The target was a HIT family protein from Heimdallarchaeum.

Target sequence: MGCSWCDLDNSSNYFIYTSEHFNVYLSEDQSLLGRLILVLNRHASSLSDLTSEEIQDFFSNVKIIEKTLAESFGATMFNWSCLMNNSYKEQPCFPHVHWHCRPPYAHDVSFTGQVFSDPDFAHHYNNKRKLTVSSEVQHMIITSIRTSIKNNFTIL

Starting binder: SLPVEREVLRRLRDAILAGIEDPTPENVAAAKKAARLLRKARQGTMDEDDRREMRALFAELDARQ

The two are predicted to dock like this:
């Protein structure tokens, strides 16, 4: 009946943490290990509707997330995109600003005994490739990210 | 004074960390408030309403102990 992004909260098994203006979730698709989604806490249908404070908070999260993914998984390249396509697949549509963080990898990455490969590194993403990890691996990914984020706040 | 300012920043940071460590609805809501207040404290833009909100937040956190 309304915007599903507005109803998503910290009870999700994918929830990682919140900032002033964003809730951060692990992407269901882990073909790129550590792929995240940042969801704006306010319903805004376009990037042009963001306040100055929301823009500043987004880039504060960028600094934290890139450091975190580098520390947890060895990520070195980060693609940030506000892709709204899925919000328009149904009518009525309820577009809600959210950002994908995709960390492509030039080499295979091993995490918890599972190997993550990125055969499309530096090329267009293959939208048909999706990697759903087990709930155990998902939890371990989230725990690694939370630990790194906490350590960064503790050091500062 | 500088020691009082450091203690305020530490408490706000701790509220943010609690929302990461144990993301209950209460802790997440407190973390969001703390993140806003921490930004304003660092920018020197806290007004009297912000200081009132901060005192209410600290009172709430103290009551949980």

Computed predictions, rather than measurements, supplied every structure and outcome described here.

## Variant 1

The first variant combined L17->F in the binder's first helix with Q43->W in its second. L17 had rested against target K150 and F153, while Q43 had grazed target Q56. Carrying both mutations, the binder was predicted to bind far worse than the starting design, which remained the incumbent. No reliable binding arrangement emerged. Either aromatic ring might have crowded the interface.

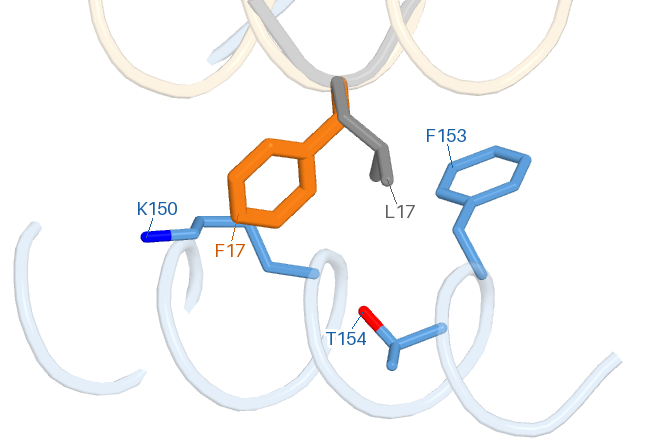
L17->F laid onto the earlier pose, with the old side chain gray, the new one orange, and target K150, F153 and T154 blue. Here and below, any dashes link polar atoms that lie close in one sampled model; the description keeps to bonds found in a majority of the models.

## Variant 2

A35->L enlarged a second-helix residue that had touched target E20. Relative to the incumbent, predicted binding improved, and the mutation was kept. Leucine reached target S19 and F153 as well as E20, probably filling space that alanine's methyl group had left empty.

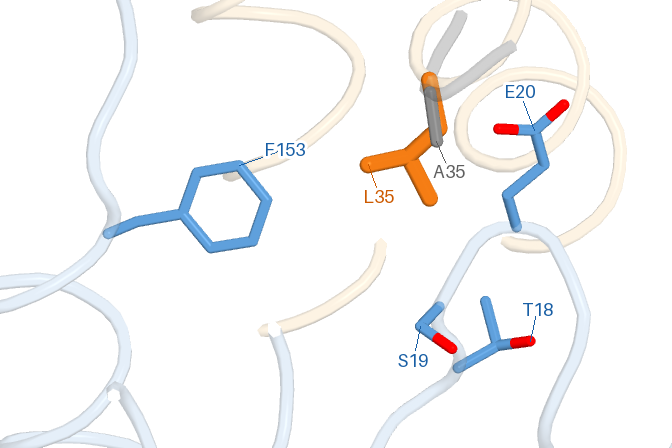
A35->L beside target T18, S19, E20 and F153.

## Variant 3

R13->K altered a first-helix arginine that had no consistent target contact in the incumbent. This binder was a comparable hit in the prediction and was not adopted. Lysine brushed target F153 and L156, while binder R42 lost its hydrogen bond to the backbone of target L156. Either positive side chain appeared acceptable here.

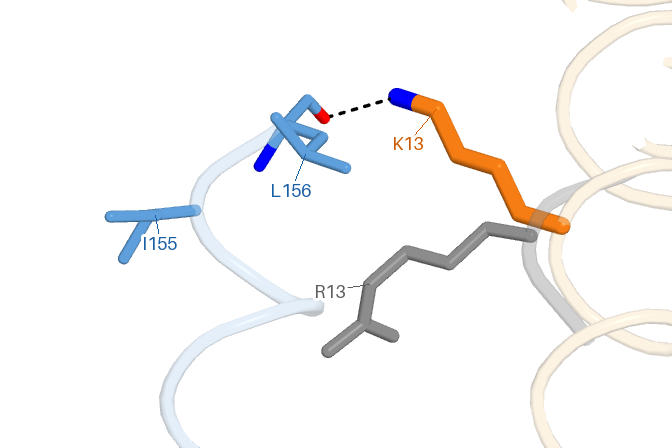
R13->K near target I155 and L156.

## Variant 4

I20->L in the first helix was paired with L38->P in the second. I20 had lain against target R146 and K150, whereas L38 had lacked a lasting target contact. The pair weakened predicted binding and was discarded. Binder L20 additionally reached target I149, and L35 reached target T18, but R42 lost its backbone partner at target L156. Proline, which cannot donate a helical hydrogen bond, was the likelier cause, although it was not tested alone.

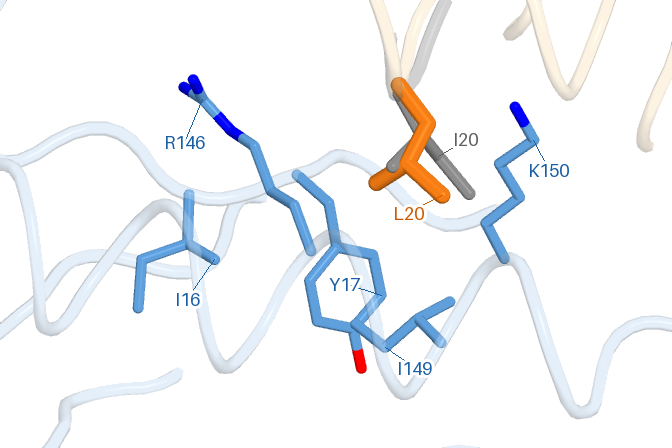
I20->L among target Y17, R146, I149 and K150.

## Variant 5

L38->Y and R39->H changed neighbors in the second helix. L38 had made no regular target contact, but R39 had formed a salt bridge with target E20. With these mutations, the binder was expected to bind far worse than the incumbent.

Y38 met target F153 and hydrogen-bonded to the T154 backbone, while H39 lay against target I64. Binder R36 took over the salt bridge, but I20, V28 and L35 each lost contacts. The bulkier ring, the missing charge or both may have shifted the binder.

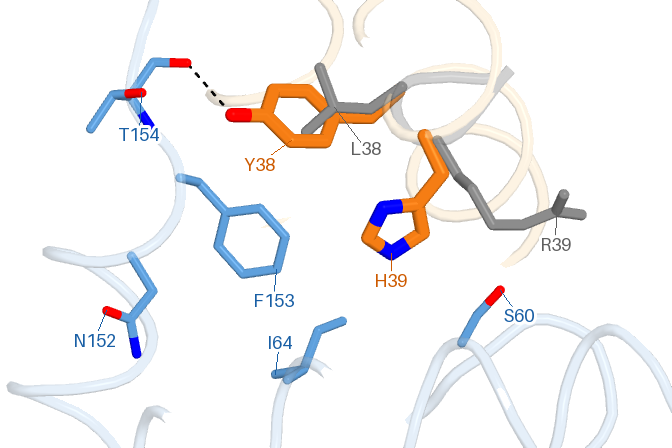
L38->Y and R39->H near target I64, F153 and T154, with the old binder laid onto the new pose.

## Variant 6

L17->D put an acid in place of a first-helix leucine that had leaned on target K150. Against the incumbent, computed binding deteriorated. Aspartate still touched K150 but formed no salt bridge, and binder I20 gained contact with target F153. Leucine probably suited the lysine's hydrocarbon stem better: a nearby opposite charge did not guarantee a useful pairing.

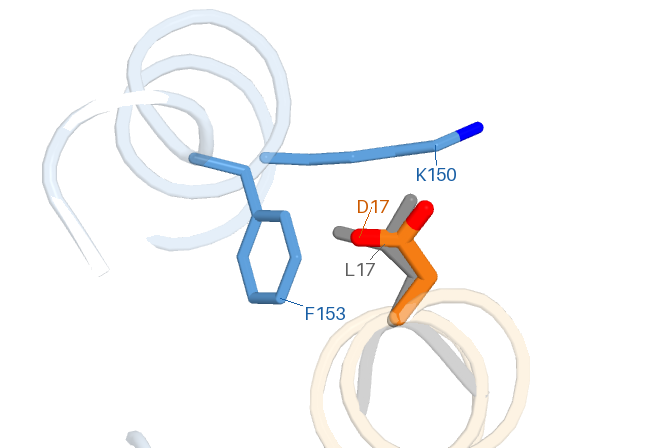
L17->D beside target K150 and F153.

## Variant 7

R39->H, now alone, replaced the arginine paired with target E20. The resulting binder was a far weaker predicted hit than the incumbent. Histidine scarcely reached E20, and binder R36 lost contact with it too, although new contacts appeared at target T18 and I155. Shorter and mostly uncharged, histidine apparently could not sustain the salt bridge, a loss that could also have explained variant 5.

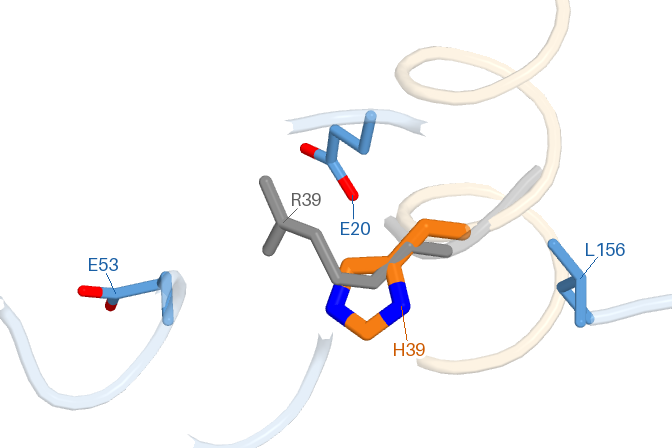
R39->H near target E20, E53 and L156.

## Variant 8

L9->A trimmed a first-helix residue with no persistent target contact, and L35->W enlarged the one touching target S19, E20 and F153. Together they left modelled binding about as it was, and neither was retained. Tryptophan preserved those contacts, added target I64 and hydrogen-bonded to the backbone of target T18. Binder K32 also bonded to T18. The site seemed to have room for a large ring, but the extra contacts brought no net benefit in this pairing.

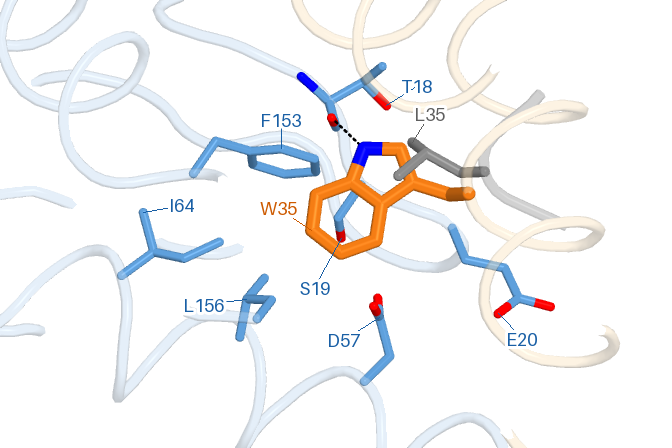
L35->W among target T18, S19, E20, I64 and F153.

## Variant 9

I20->L returned, this time with L37->F in the second helix. I20 had contacted target R146 and K150, while L37 had no regular partner on the target. Carrying this pair, the binder was predicted to bind better and became the incumbent.

L20 again reached target I149, and binder K32 gained hydrogen bonds to target T18 and the S19 backbone. F37 made no lasting contact. Leucine's different branching plausibly fitted the nonpolar patch better, but neither mutation could be credited separately.

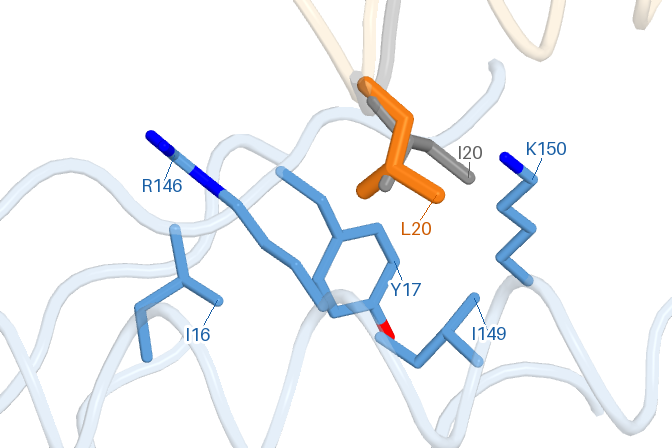
I20->L beside target R146, I149 and K150.

## Variant 10

R13->L and R42->S removed an arginine from each helix. In the new incumbent, R13 had rested on target F153 and I155, and R42 had hydrogen-bonded to the backbone of target T154. Relative to that design, predicted binding deteriorated sharply. The binder could not be placed with confidence. The shorter replacements may have lacked the reach to hold the target's C-terminal tail, though their effects were not separated.

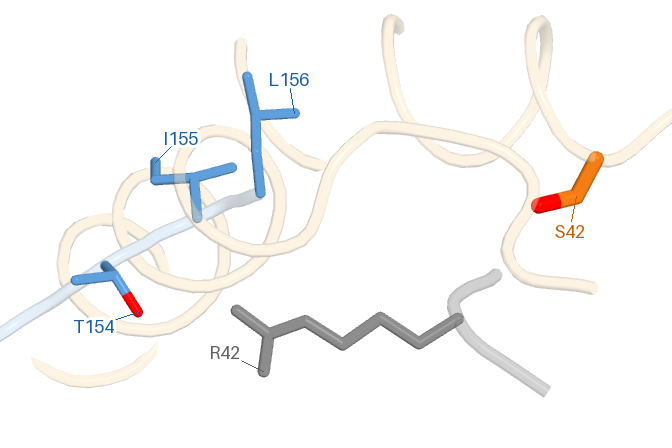
R42->S laid onto the earlier pose, near target T154, I155 and L156.

## Variant 11

A31->R lengthened a second-helix residue that had only brushed target T18. This binder was computed to be a far weaker hit than the incumbent. Arginine may have been hard to accommodate in this sequence, but without a dependable model of the complex, contacts could not explain the result.

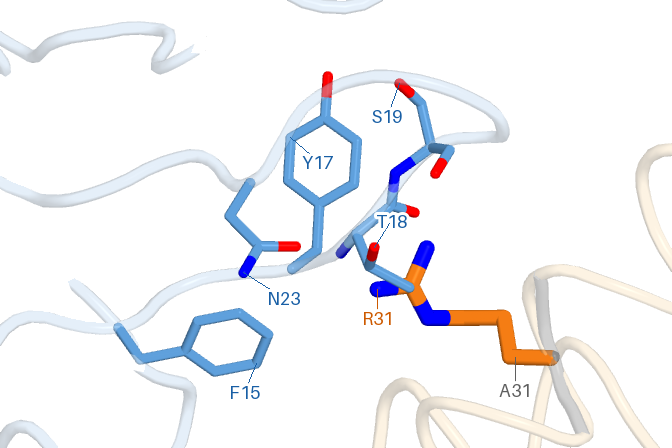
A31->R laid onto the earlier pose, near target F15, Y17, T18 and N23.

## Variant 12

The reversion L20->I accompanied R39->K. L20 had touched target R146, I149 and K150, and R39 had paired with target E20. The mutations greatly weakened predicted binding. Lysine kept the salt bridge, but isoleucine lost target I149. Binder K32 also lost its bond to target S19, and R36 its contact with target E20. Poorer packing at position 20 or lysine's more limited hydrogen bonding could have been responsible.

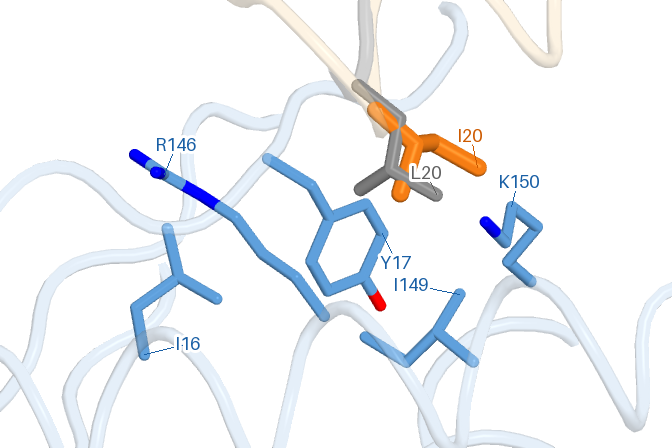
L20->I among target Y17, R146, I149 and K150.

## Variant 13

E5->L changed a first-helix residue without a stable target contact, and P25->G changed the start of the second helix, where proline had grazed target N10. Bearing both, the binder was expected to bind better and became the incumbent. L5 still had no regular partner, and G25 remained only lightly in touch with N10, so the contacts did not explain the gain.

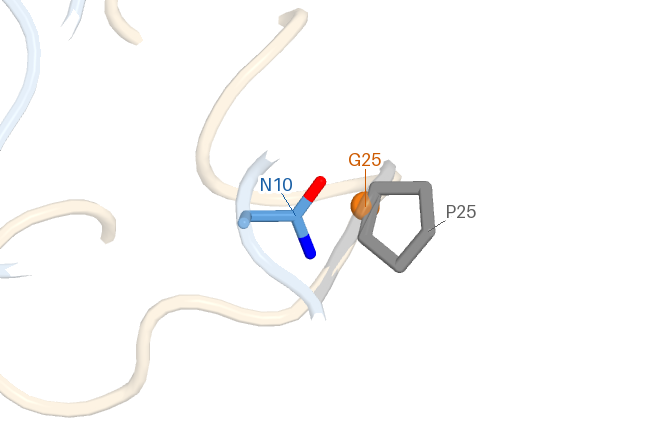
P25->G beside target N10.

## Variant 14

L20->F was combined with P23->Q in the loop between the binder's helices. L20 had sat against target R146, I149 and K150, while P23 had touched target F15 and hydrogen-bonded through its backbone to target N10. Compared with the incumbent, modelled binding fell steeply.

Phenylalanine met target Y17 and I149 but left R146 and K150. Glutamine kept proline's contacts and added target R146. The ring may have fitted poorly, or the loop may have lost useful rigidity.

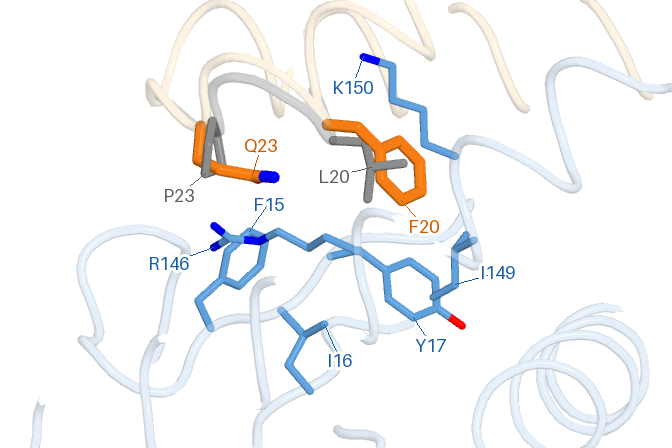
L20->F and P23->Q among target F15, Y17, R146, I149 and K150.

## Variant 15

A31->R was tried again, replacing an alanine that still only skimmed target T18. This binder was a stronger predicted hit and became the incumbent. Arginine lay along T18 and hydrogen-bonded to its backbone. Binder P23 gained target R146 and L38 gained target F153, while K32 gave up its hydrogen bonds to the target.

R31 apparently replaced K32 as an anchor. Only E5->L and P25->G distinguished this sequence from variant 11, so one or both may have let the helix adjust to the arginine.

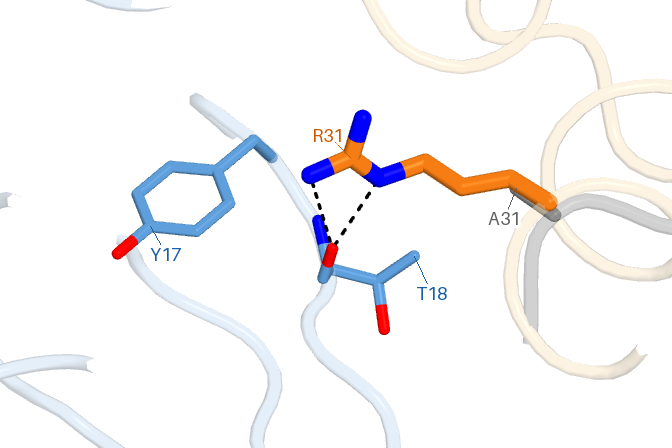
A31->R beside target Y17 and T18.

## Variant 16

R31->Q substituted a shorter, neutral side chain for the arginine bonded to the backbone of target T18. Its predicted effect was to weaken binding, so R31 stayed. Glutamine touched T18 without the hydrogen bond, and binder E21 lost packing against target K150. Arginine's reach or charge probably mattered.

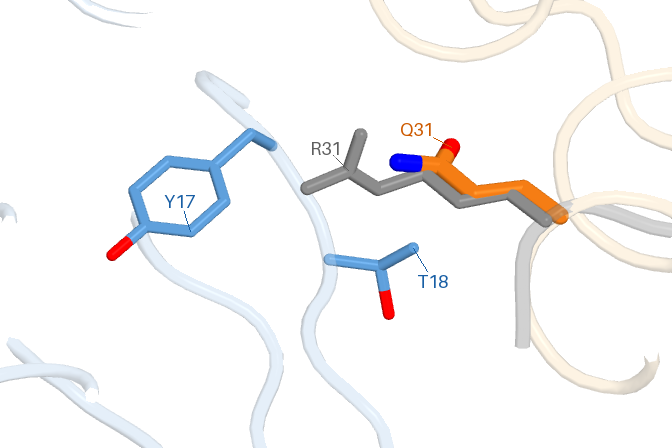
R31->Q beside target Y17 and T18.

## What the predictions favored

Variant 15 was the best design overall, with a confidently modelled interface and far better predicted binding than the start. It carried E5->L, I20->L, P25->G, A31->R, A35->L and L37->F.

Final binder: SLPVLREVLRRLRDAILAGLEDPTGENVAARKKALRFLRKARQGTMDEDDRREMRALFAELDARQ

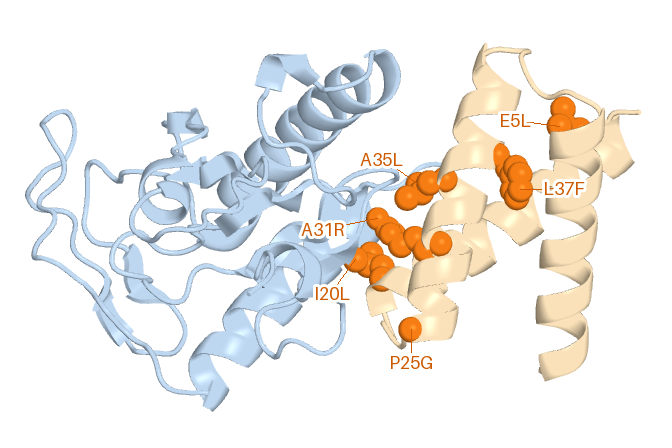
The final complex, with the target pale blue, the binder pale orange and side chains differing from the start as orange spheres.

The predictions favored leucines at binder positions 17 and 20, covering target I149, F153 and the stems of R146 and K150. Position 35, beside target S19, did better with leucine than alanine, and tryptophan showed no further benefit in its one pairing. Long, positive side chains supplied polar anchors: binder R39 for target E20, R42 for the backbone of the target's tail, and R31 for the backbone of target T18, the last only with L5 and G25 present. Binder P23 held the loop against target N10 and F15.

The predictions disfavored aspartate at binder position 17, glutamine in place of R31 and histidine at 39. Phenylalanine at 17 or 20, glutamine at 23, proline or tyrosine at 38, lysine at 39, tryptophan at 43 and the joint removal of R13 and R42 also warranted caution, although each was seen only in a double mutant.